The starting design is a 74-residue helical minibinder against a DsbA family protein from Lactobacillaceae.

Target: MAEIPINDHDTLNLGNPNAPHQLTVVMNLSCRYCKQWWRRNFKTIQSAMDAGRLALHIKFWTVNKPALLIGNIAHQFIDFKHPEMAFEFVKKLIQNQNDFKRYSVEAVPKYLQSEYGVVTHNDDSDIINTTLELKSAGVRGIPTIIIDGNWHDSYHYRLPEL

Starting binder: ESIFEKFLRMLEYIRALSKDNEAIQYKAENFKRFIKRAKKEKSKMSEEELEEKFKKRMRAFMKIIFSDDDNAYE

The predicted pose of the binder on its target:
Amino acid sequence: MAEIPINDHDTLNLGNPNAPHQLTVVMNLSCRYCKQWWRRNFKTIQSAMDAGRLALHIKFWTVNKPALLIGNIAHQFIDFKHPEMAFEFVKKLIQNQNDFKRYSVEAVPKYLQSEYGVVTHNDDSDIINTTLELKSAGVRGIPTIIIDGNWHDSYHYRLPEL
Amino acid sequence: ESIFEKFLRMLEYIRALSKDNEAIQYKAENFKRFIKRAKKEKSKMSEEELEEKFKKRMRAFMKIIFSDDDNAYE
């Protein structure tokens, strides 16, 4: 397996970049299994980041599946250059995933703009390119969890104490 | 990076990912030739117009390529 590219233009980077633990998560914002994994592991992630023990890197998976189309659109609204604000948007959207997913692909941009105050930062080709790079690195599906170089492709996987 | 380089690079990823799929290889090669021809003959459209054309073709192309990726975990 190749390394997943980490950068400032299509990776949401949080926490201390020199932290002893490095976590990369590949997800789609409308994926129900990604939400389930996130809910189960969020306190571990947040506590470790607050303590300076974890760097978090989020990559977004954009594919043409009906359940993921709404998430694909939301990925265009992530401002990777302002990661703390982008993280607040991502956390809220995951928390409100059921409401978010009720919108049509035509209506969801206006919902995101009015409800979350976000604008587009990435176009179709940007989010498609990110997914092509992820597939080339060996990502086969979501969620994919990489903790300290160890790959896990089950949403049942629980992070250890960090 | 120009729009031509960007989309050619994306097609190289697709070709590498789909080595055993002749239909995908054929379609990717046709799209590659279209991009190269547009680069040579760039007199009539702005780069913005060309990029929108490339995005449309990439979206249609991806319906074929990513349609069997079920990203909900089994």
């Amino acid at each position: 397996m190749a390394e997943i590219p980490i950068n400032d233009h299509d990776t949401l980077n949080l926490g201390n970049p020199n932290a002893p633990h490095q976590l990369t998560v590949v997800m789609n914002l409308s994926c129900r299994y990604c939400k389930q994994w996130w809910r189960r592991n969020f306190k571990t992630i947040q506590s470790a980041m607050d303590a300076g023990r974890l760097a978090l890197h989020i990559k977004f998976w954009t594919v043409n599946k009906p359940a993921l189309l709404i998430g694909n659109i939301a990925h265009q609204f992530i401002d990777f250059k302002h990661p703390e604000m982008a993280f607040e948007f991502v956390k809220k959207l995951i928390q409100n995933q059921n409401d978010f997913k009720r919108y049509s692909v035509e209506a969801v941009p206006k919902y995101l703009q009015s409800e979350y105050g976000v604008v587009t930062h990435n176009d179709d080709s940007d989010i498609i390119n990110t997914t092509l790079e992820l597939k080339s690195a060996g990502v086969r599906g979501i969620p994919t969890i990489i903790i300290d170089g160890n790959w896990h492709d089950s949403y049942h996987y629980r992070l250890p104490e960090l | 990076e120009s729009i031509f380089e960007k989309f050619l690079r994306m097609l190289e990823y697709i070709r590498a990912l789909s080595k055993d799929n002749e239909a995908i290889q054929y379609k990717a090669e046709n799209f590659k030739r279209f991009i190269k021809r547009a680069k040579k003959e760039k007199s009539k459209m702005s780069e913005e117009e060309l990029e929108e054309k490339f995005k449309k073709r990439m979206r249609a192309f991806m319906k074929i390529i990513f349609s069997d990726d079920d990203n909900a975990y089994e």

Binder helices 1 and 3 lie along the target helix spanning D124 to S136. The binder's K6, K55 and R59 pair with target aspartates, while its M10, Y13, I14, M58 and M62 cover target I128 and L132. All structures and binding effects here are computed, not measured.

### Mutant 1

F66→W/D69→E/E74→Q is expected to leave binding about as is. The larger W66 ring adds target N64 to its contacts, while E69 keeps the salt bridge to target K135 but loses a backbone hydrogen bond to target K65. These may cancel. The starting design remains the template, the best design so far.

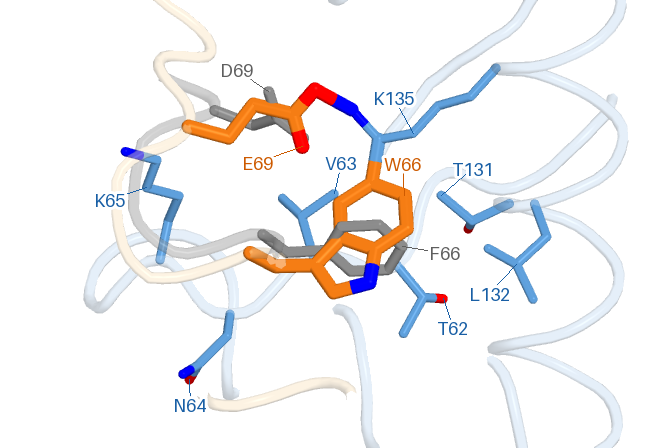
F66→W/D69→E near target V63, N64, K65 and K135, with old side chains gray, new ones orange and target residues blue. Dashes in these pictures mark polar contacts in a single prediction; the description keeps to bonds found in a majority of the models.

### Mutant 2

If R9→D/Y13→V/D69→E is introduced, binding is predicted to weaken. No reliable pose emerges, so explanations are tentative. R9 hydrogen-bonds to target N129, and Y13 covers target L132, E133 and S136; shorter replacements may not reach.

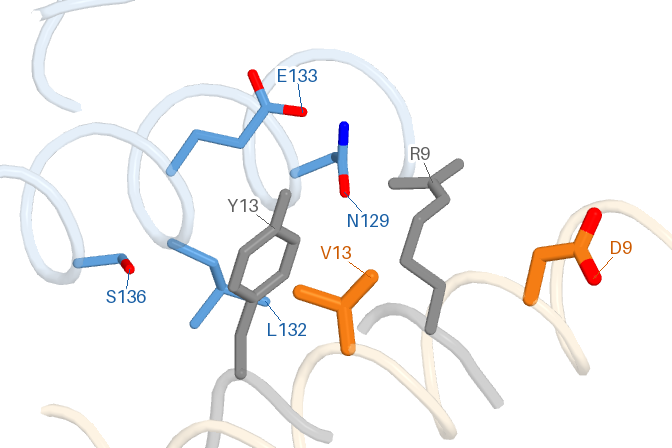
R9→D/Y13→V beside target N129, L132, E133 and S136.

### Mutant 3

The L17→V/R59→H/N71→V change hurts predicted binding and leaves the placement uncertain. Mostly neutral histidine is a poor substitute in R59's salt bridge with target D124. L17's contact with target K135 may also suffer, whereas N71 only grazes the target.

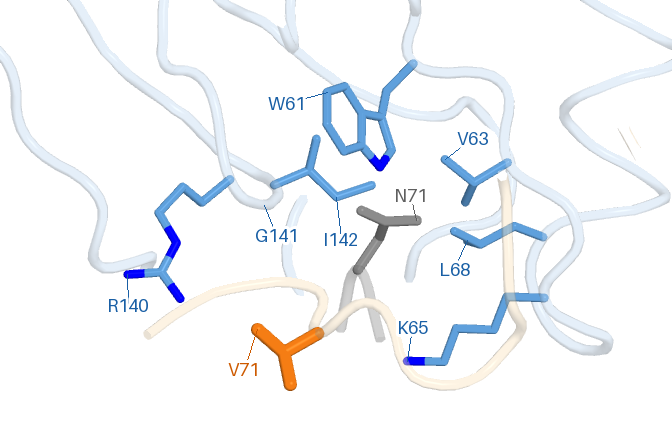
N71→V near target K65, R140 and G141.

### Mutant 4

The F7→Q/L17→V/D68→E form is predicted to perform worse than the template, with no dependable pose. F7 rests on target S125 and L17 on target K135, while D68 has no steady partner, so lost nonpolar packing is plausible.

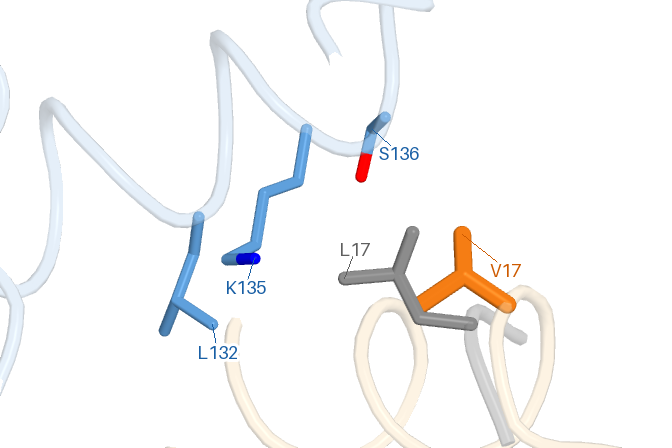
L17→V laid onto the template's pose, near target L132, K135 and S136.

### Mutant 5

Following M58→V/R59→H/S67→Y, the target should be bound worse than by the template, according to the prediction. The geometry is unresolved. Histidine again threatens the bridge to target D124, valine may miss M58's partner, target I128, and tyrosine adds bulk where S67 brushes target N64.

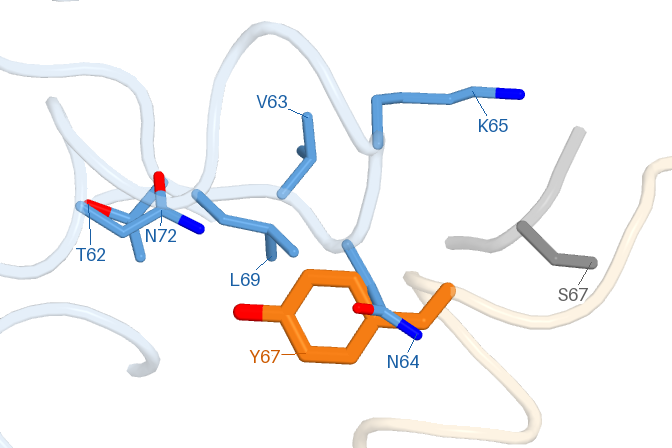
S67→Y laid onto the template's pose, near target V63, N64 and K65.

### Mutant 6

K6→H/Y13→W/M62→R is expected to weaken binding. All three alter contact residues: K6 pairs with target D126, Y13 covers target L132, and M62 meets target I128. A charge against that isoleucine looks costly, but without a trustworthy pose this is conjecture.

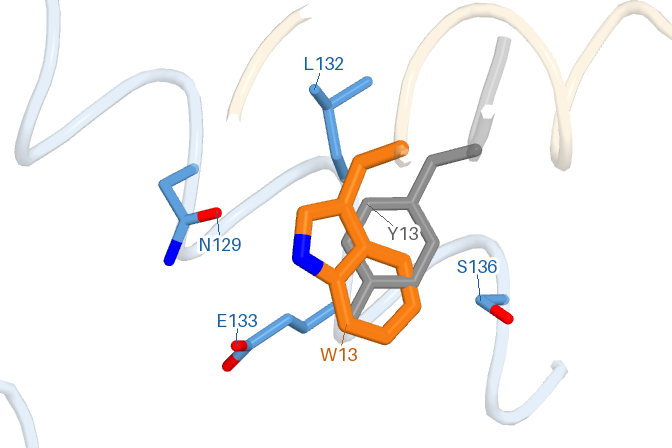
Y13→W beside target L132, E133 and S136.

### Mutant 7

If L17→H/D68→V/Y73→N is introduced, modelled binding weakens, and the binder cannot be placed reliably. The polar replacements may give up L17's packing against target K135 and Y73's against target Y33 and P143.

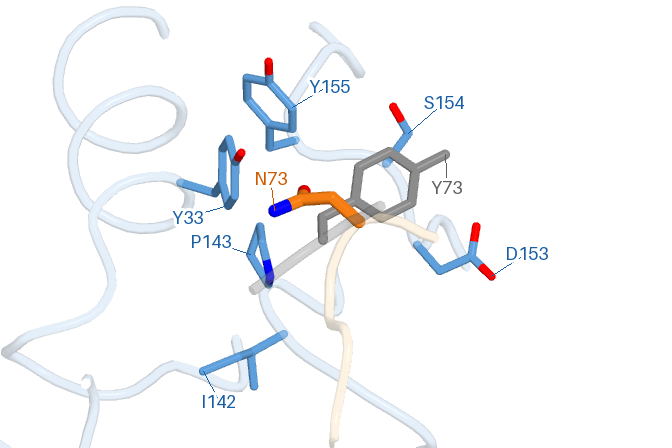
Y73→N near target Y33, I142 and P143.

### Mutant 8

The M10→I/Y13→L/D68→A change hurts computed binding. In the template, M10 spans target I128, N129 and L132, with Y13 one helical turn along. Branched replacements may fit this surface less well, though no firm pose shows which matters.

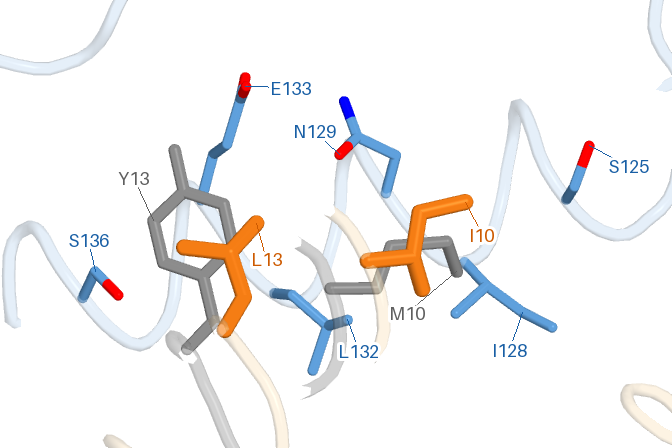
M10→I/Y13→L facing target I128, N129, L132 and E133.

### Mutant 9

The E51→Y/D68→Q form is predicted to perform better than the template. E51 puts a negative charge near target D123; neutral Y51 instead lies against that aspartate and hydrogen-bonds to it and target S125. Binder D70 also gains a salt bridge to target K135. Position 68 has no steady contact before or after, making Y51 the likelier contributor. Both substitutions carry forward.

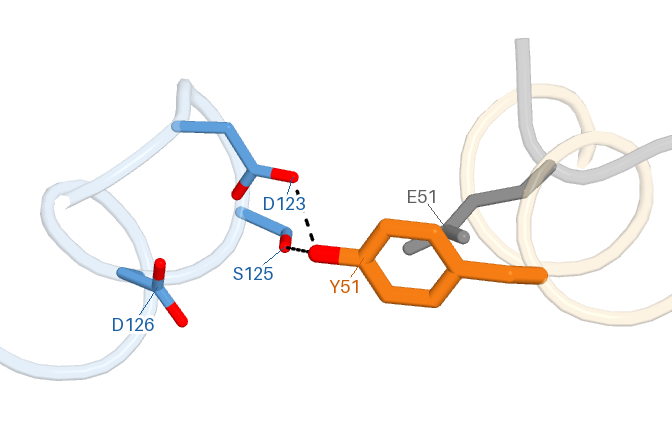
E51→Y beside target D123, S125 and D126.

### Mutant 10

Following R9→H/E29→K/E74→Q, predicted binding is worse than the template's. R9's hydrogen bond to target N129 gives way to glancing contact, a likely cause. Position 29 stays off the interface, and position 74 only skims the target either way.

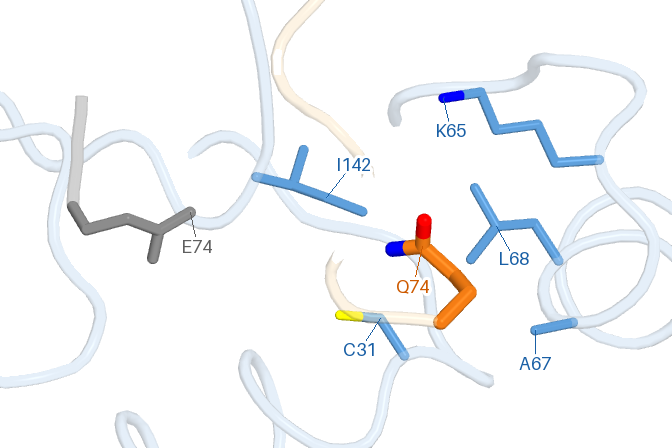
E74→Q near target C31, K65 and A67, with the old binder laid onto the new pose.

### Mutant 11

K42→P/F66→W/D69→E is expected to improve binding greatly. In this template F66 contacts target I128, T131 and K135; W66 instead reaches from target I128 to the V63/N64 loop. Where D69 has no steady partner, E69 takes over binder D70's bridge to target K135, and binder Y13 gains a hydrogen bond to target E133.

The same substitutions at 66 and 69 appear in neutral mutant 1, so the background may matter, or P42 may stiffen its loop away from the interface. All three join the template.

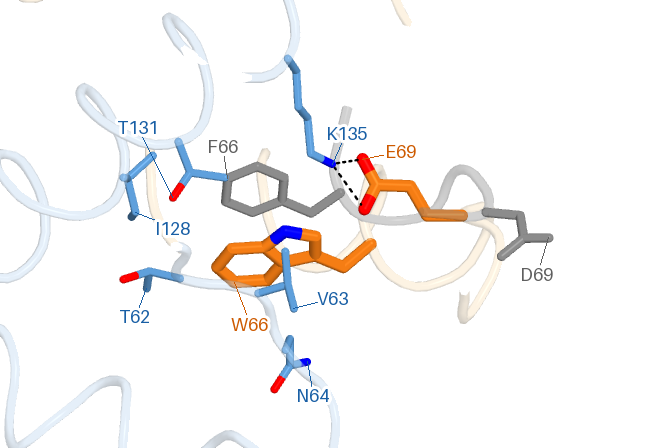
F66→W/D69→E near target V63, N64, I128 and K135.

### Mutant 12

If K6→H/Y51→K/E74→Q is introduced, binding is predicted to weaken sharply, with no credible pose. K6 and Y51 both hydrogen-bond to target S125 and engage its neighboring aspartates, so replacing both may undo that polar cluster.

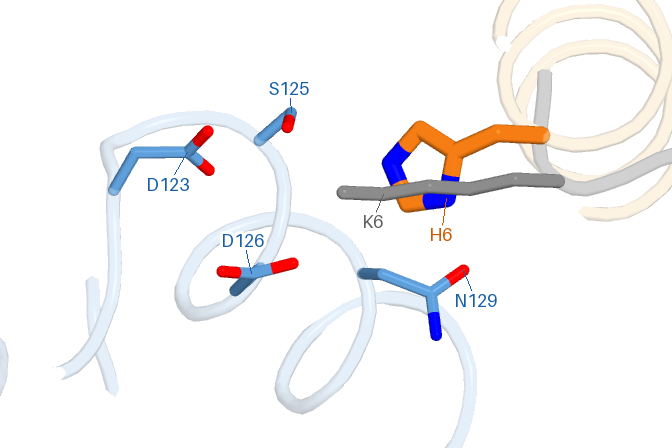
K6→H near target D123, S125 and D126.

### Mutant 13

The K6→H/E74→Q change hurts predicted binding badly, even with Y51 retained. The pose is again uncertain. E74 touches target A67, but since neutral mutant 1 also carries Q74, losing K6's salt bridge to target D126 is the stronger suspect.

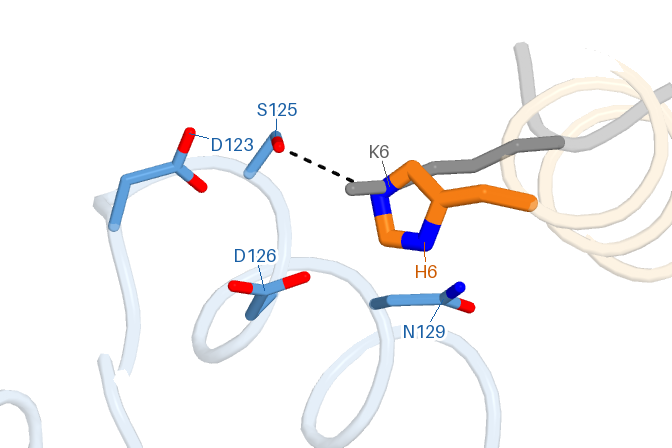
K6→H beside target S125, D126 and N129.

### Mutant 14

The R33→K/Y51→K/E74→Q form is predicted to perform far worse than the template. K51 forms a salt bridge with target D123 but loses tyrosine's packing and hydrogen bonds, suggesting that opposite charge alone is insufficient. Q74 trades packing on target A67 for faint contacts, binder R59 and N71 also lose interactions, and position 33 stays uninvolved.

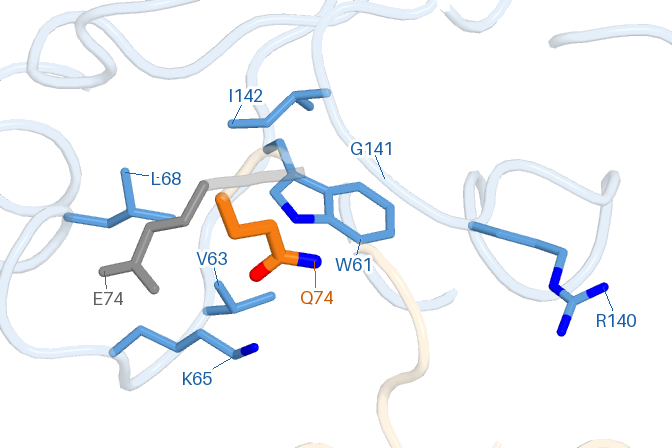
E74→Q near target W61, V63, K65 and R140.

### Mutant 15

Following K6→H/E29→K/Y51→K, the target is expected to be bound far worse than by the template. H6 keeps the hydrogen bond to target S125 but not the bridge to target D126, and binder R9 loses its links to target N129 and E133. Tyrosine's hydrogen bonds go too. New bridges from K51 and K55 to target D123 and D124 apparently cannot compensate.

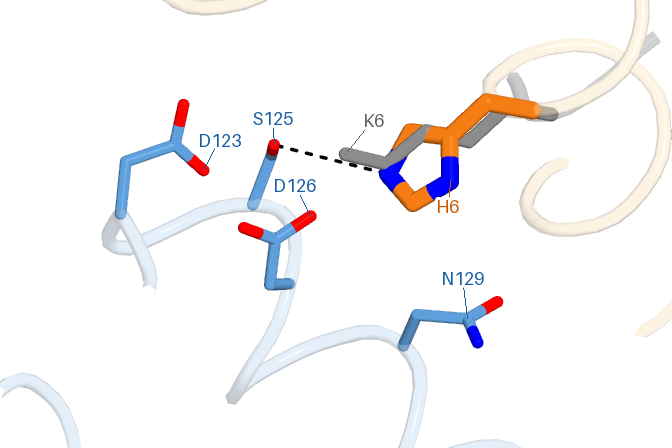
K6→H with target D123, S125, D126 and N129.

### Mutant 16

K55→L/W66→Y is expected to weaken binding. L55 rests against target D124 and S125 but forfeits lysine's bridge to target D123. The smaller Y66 keeps target V63 and N64 while losing target I128. Either loss could contribute.

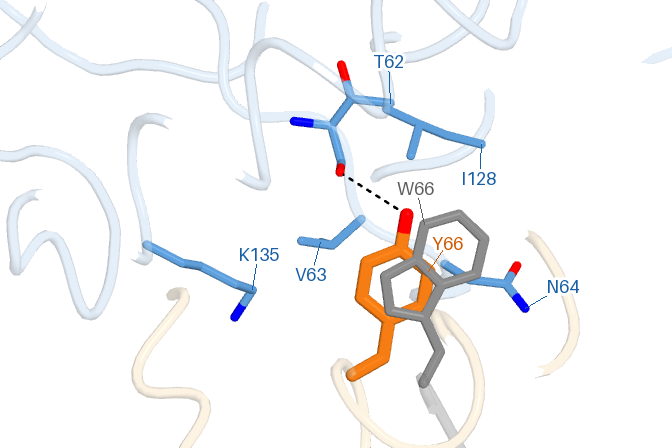
W66→Y near target V63, N64 and I128.

### Mutant 17

If A38→I/M58→L/E74→Q is introduced, binding is predicted to improve. M58 has no steady contact in this template, whereas L58 settles against target S125 and I128. Leucine favors helices more than the valine of mutant 5 and reaches farther, which may explain the gain, though it is not tested alone. I38 is off the interface, and Q74 merely brushes target K65. Despite a few lost contacts, including W66's with target V63, all three carry forward.

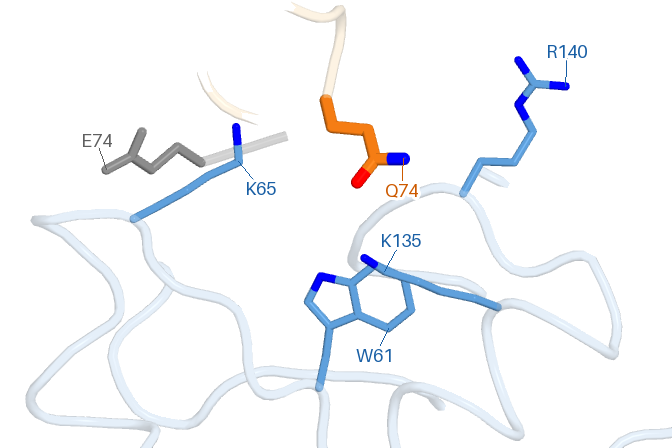
E74→Q near target W61, K65 and R140, with the old binder laid onto the new pose.

### Mutant 18

The M10→I/K55→L change is roughly neutral for predicted binding, so the template stays. I10 leaves target I128 and L132, touching target S125 and N129, and L55 keeps lysine's packing without its salt bridge. New packing by binder F7 and L17 may compensate. This hints that Y13→L and W66→Y matter more in mutants 8 and 16, although the backgrounds differ.

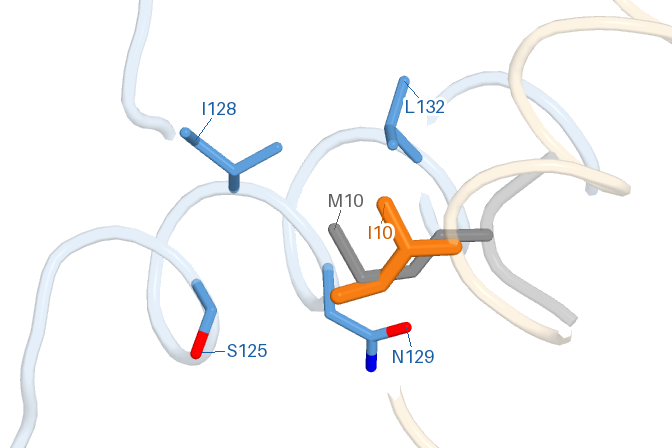
M10→I facing target S125, I128, N129 and L132.

### What the predictions favor

The best design is mutant 17, predicted to bind far better than the start. It carries A38→I/K42→P/E51→Y/M58→L/F66→W/D68→Q/D69→E/E74→Q.

Final binder: ESIFEKFLRMLEYIRALSKDNEAIQYKAENFKRFIKRIKKEPSKMSEEELYEKFKKRLRAFMKIIWSQEDNAYQ

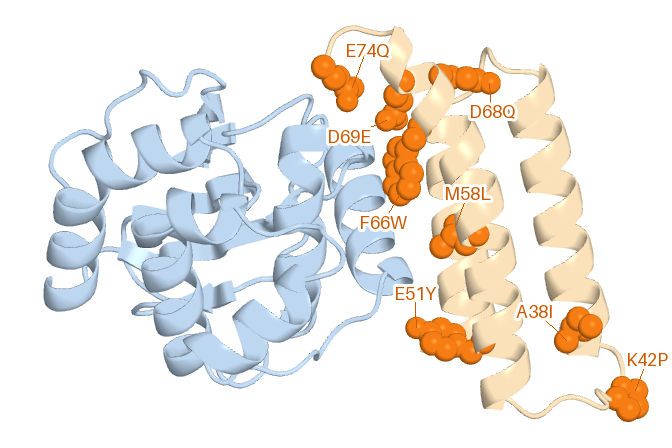
The final complex, with the target pale blue, the binder pale orange and side chains that differ from the start as orange spheres.

At the target's acidic D123–D126 patch, the predictions favor positive binder residues at 6 and 59 and a hydrogen-bonding aromatic at 51; the charge at 55 looks more dispensable. Over target I128 and L132, they favor nonpolar side chains at binder positions 10, 14, 58 and 62, flanked by Y13, L17 and W66. Binder R9 and E69 complete the interface by pairing with target E133 and K135.

They disfavor histidine at binder positions 6, 9 or 59, either charge at 51, smaller side chains at 13, and valine or histidine at 17. Because every mutant combines substitutions, these single-position preferences remain inferences.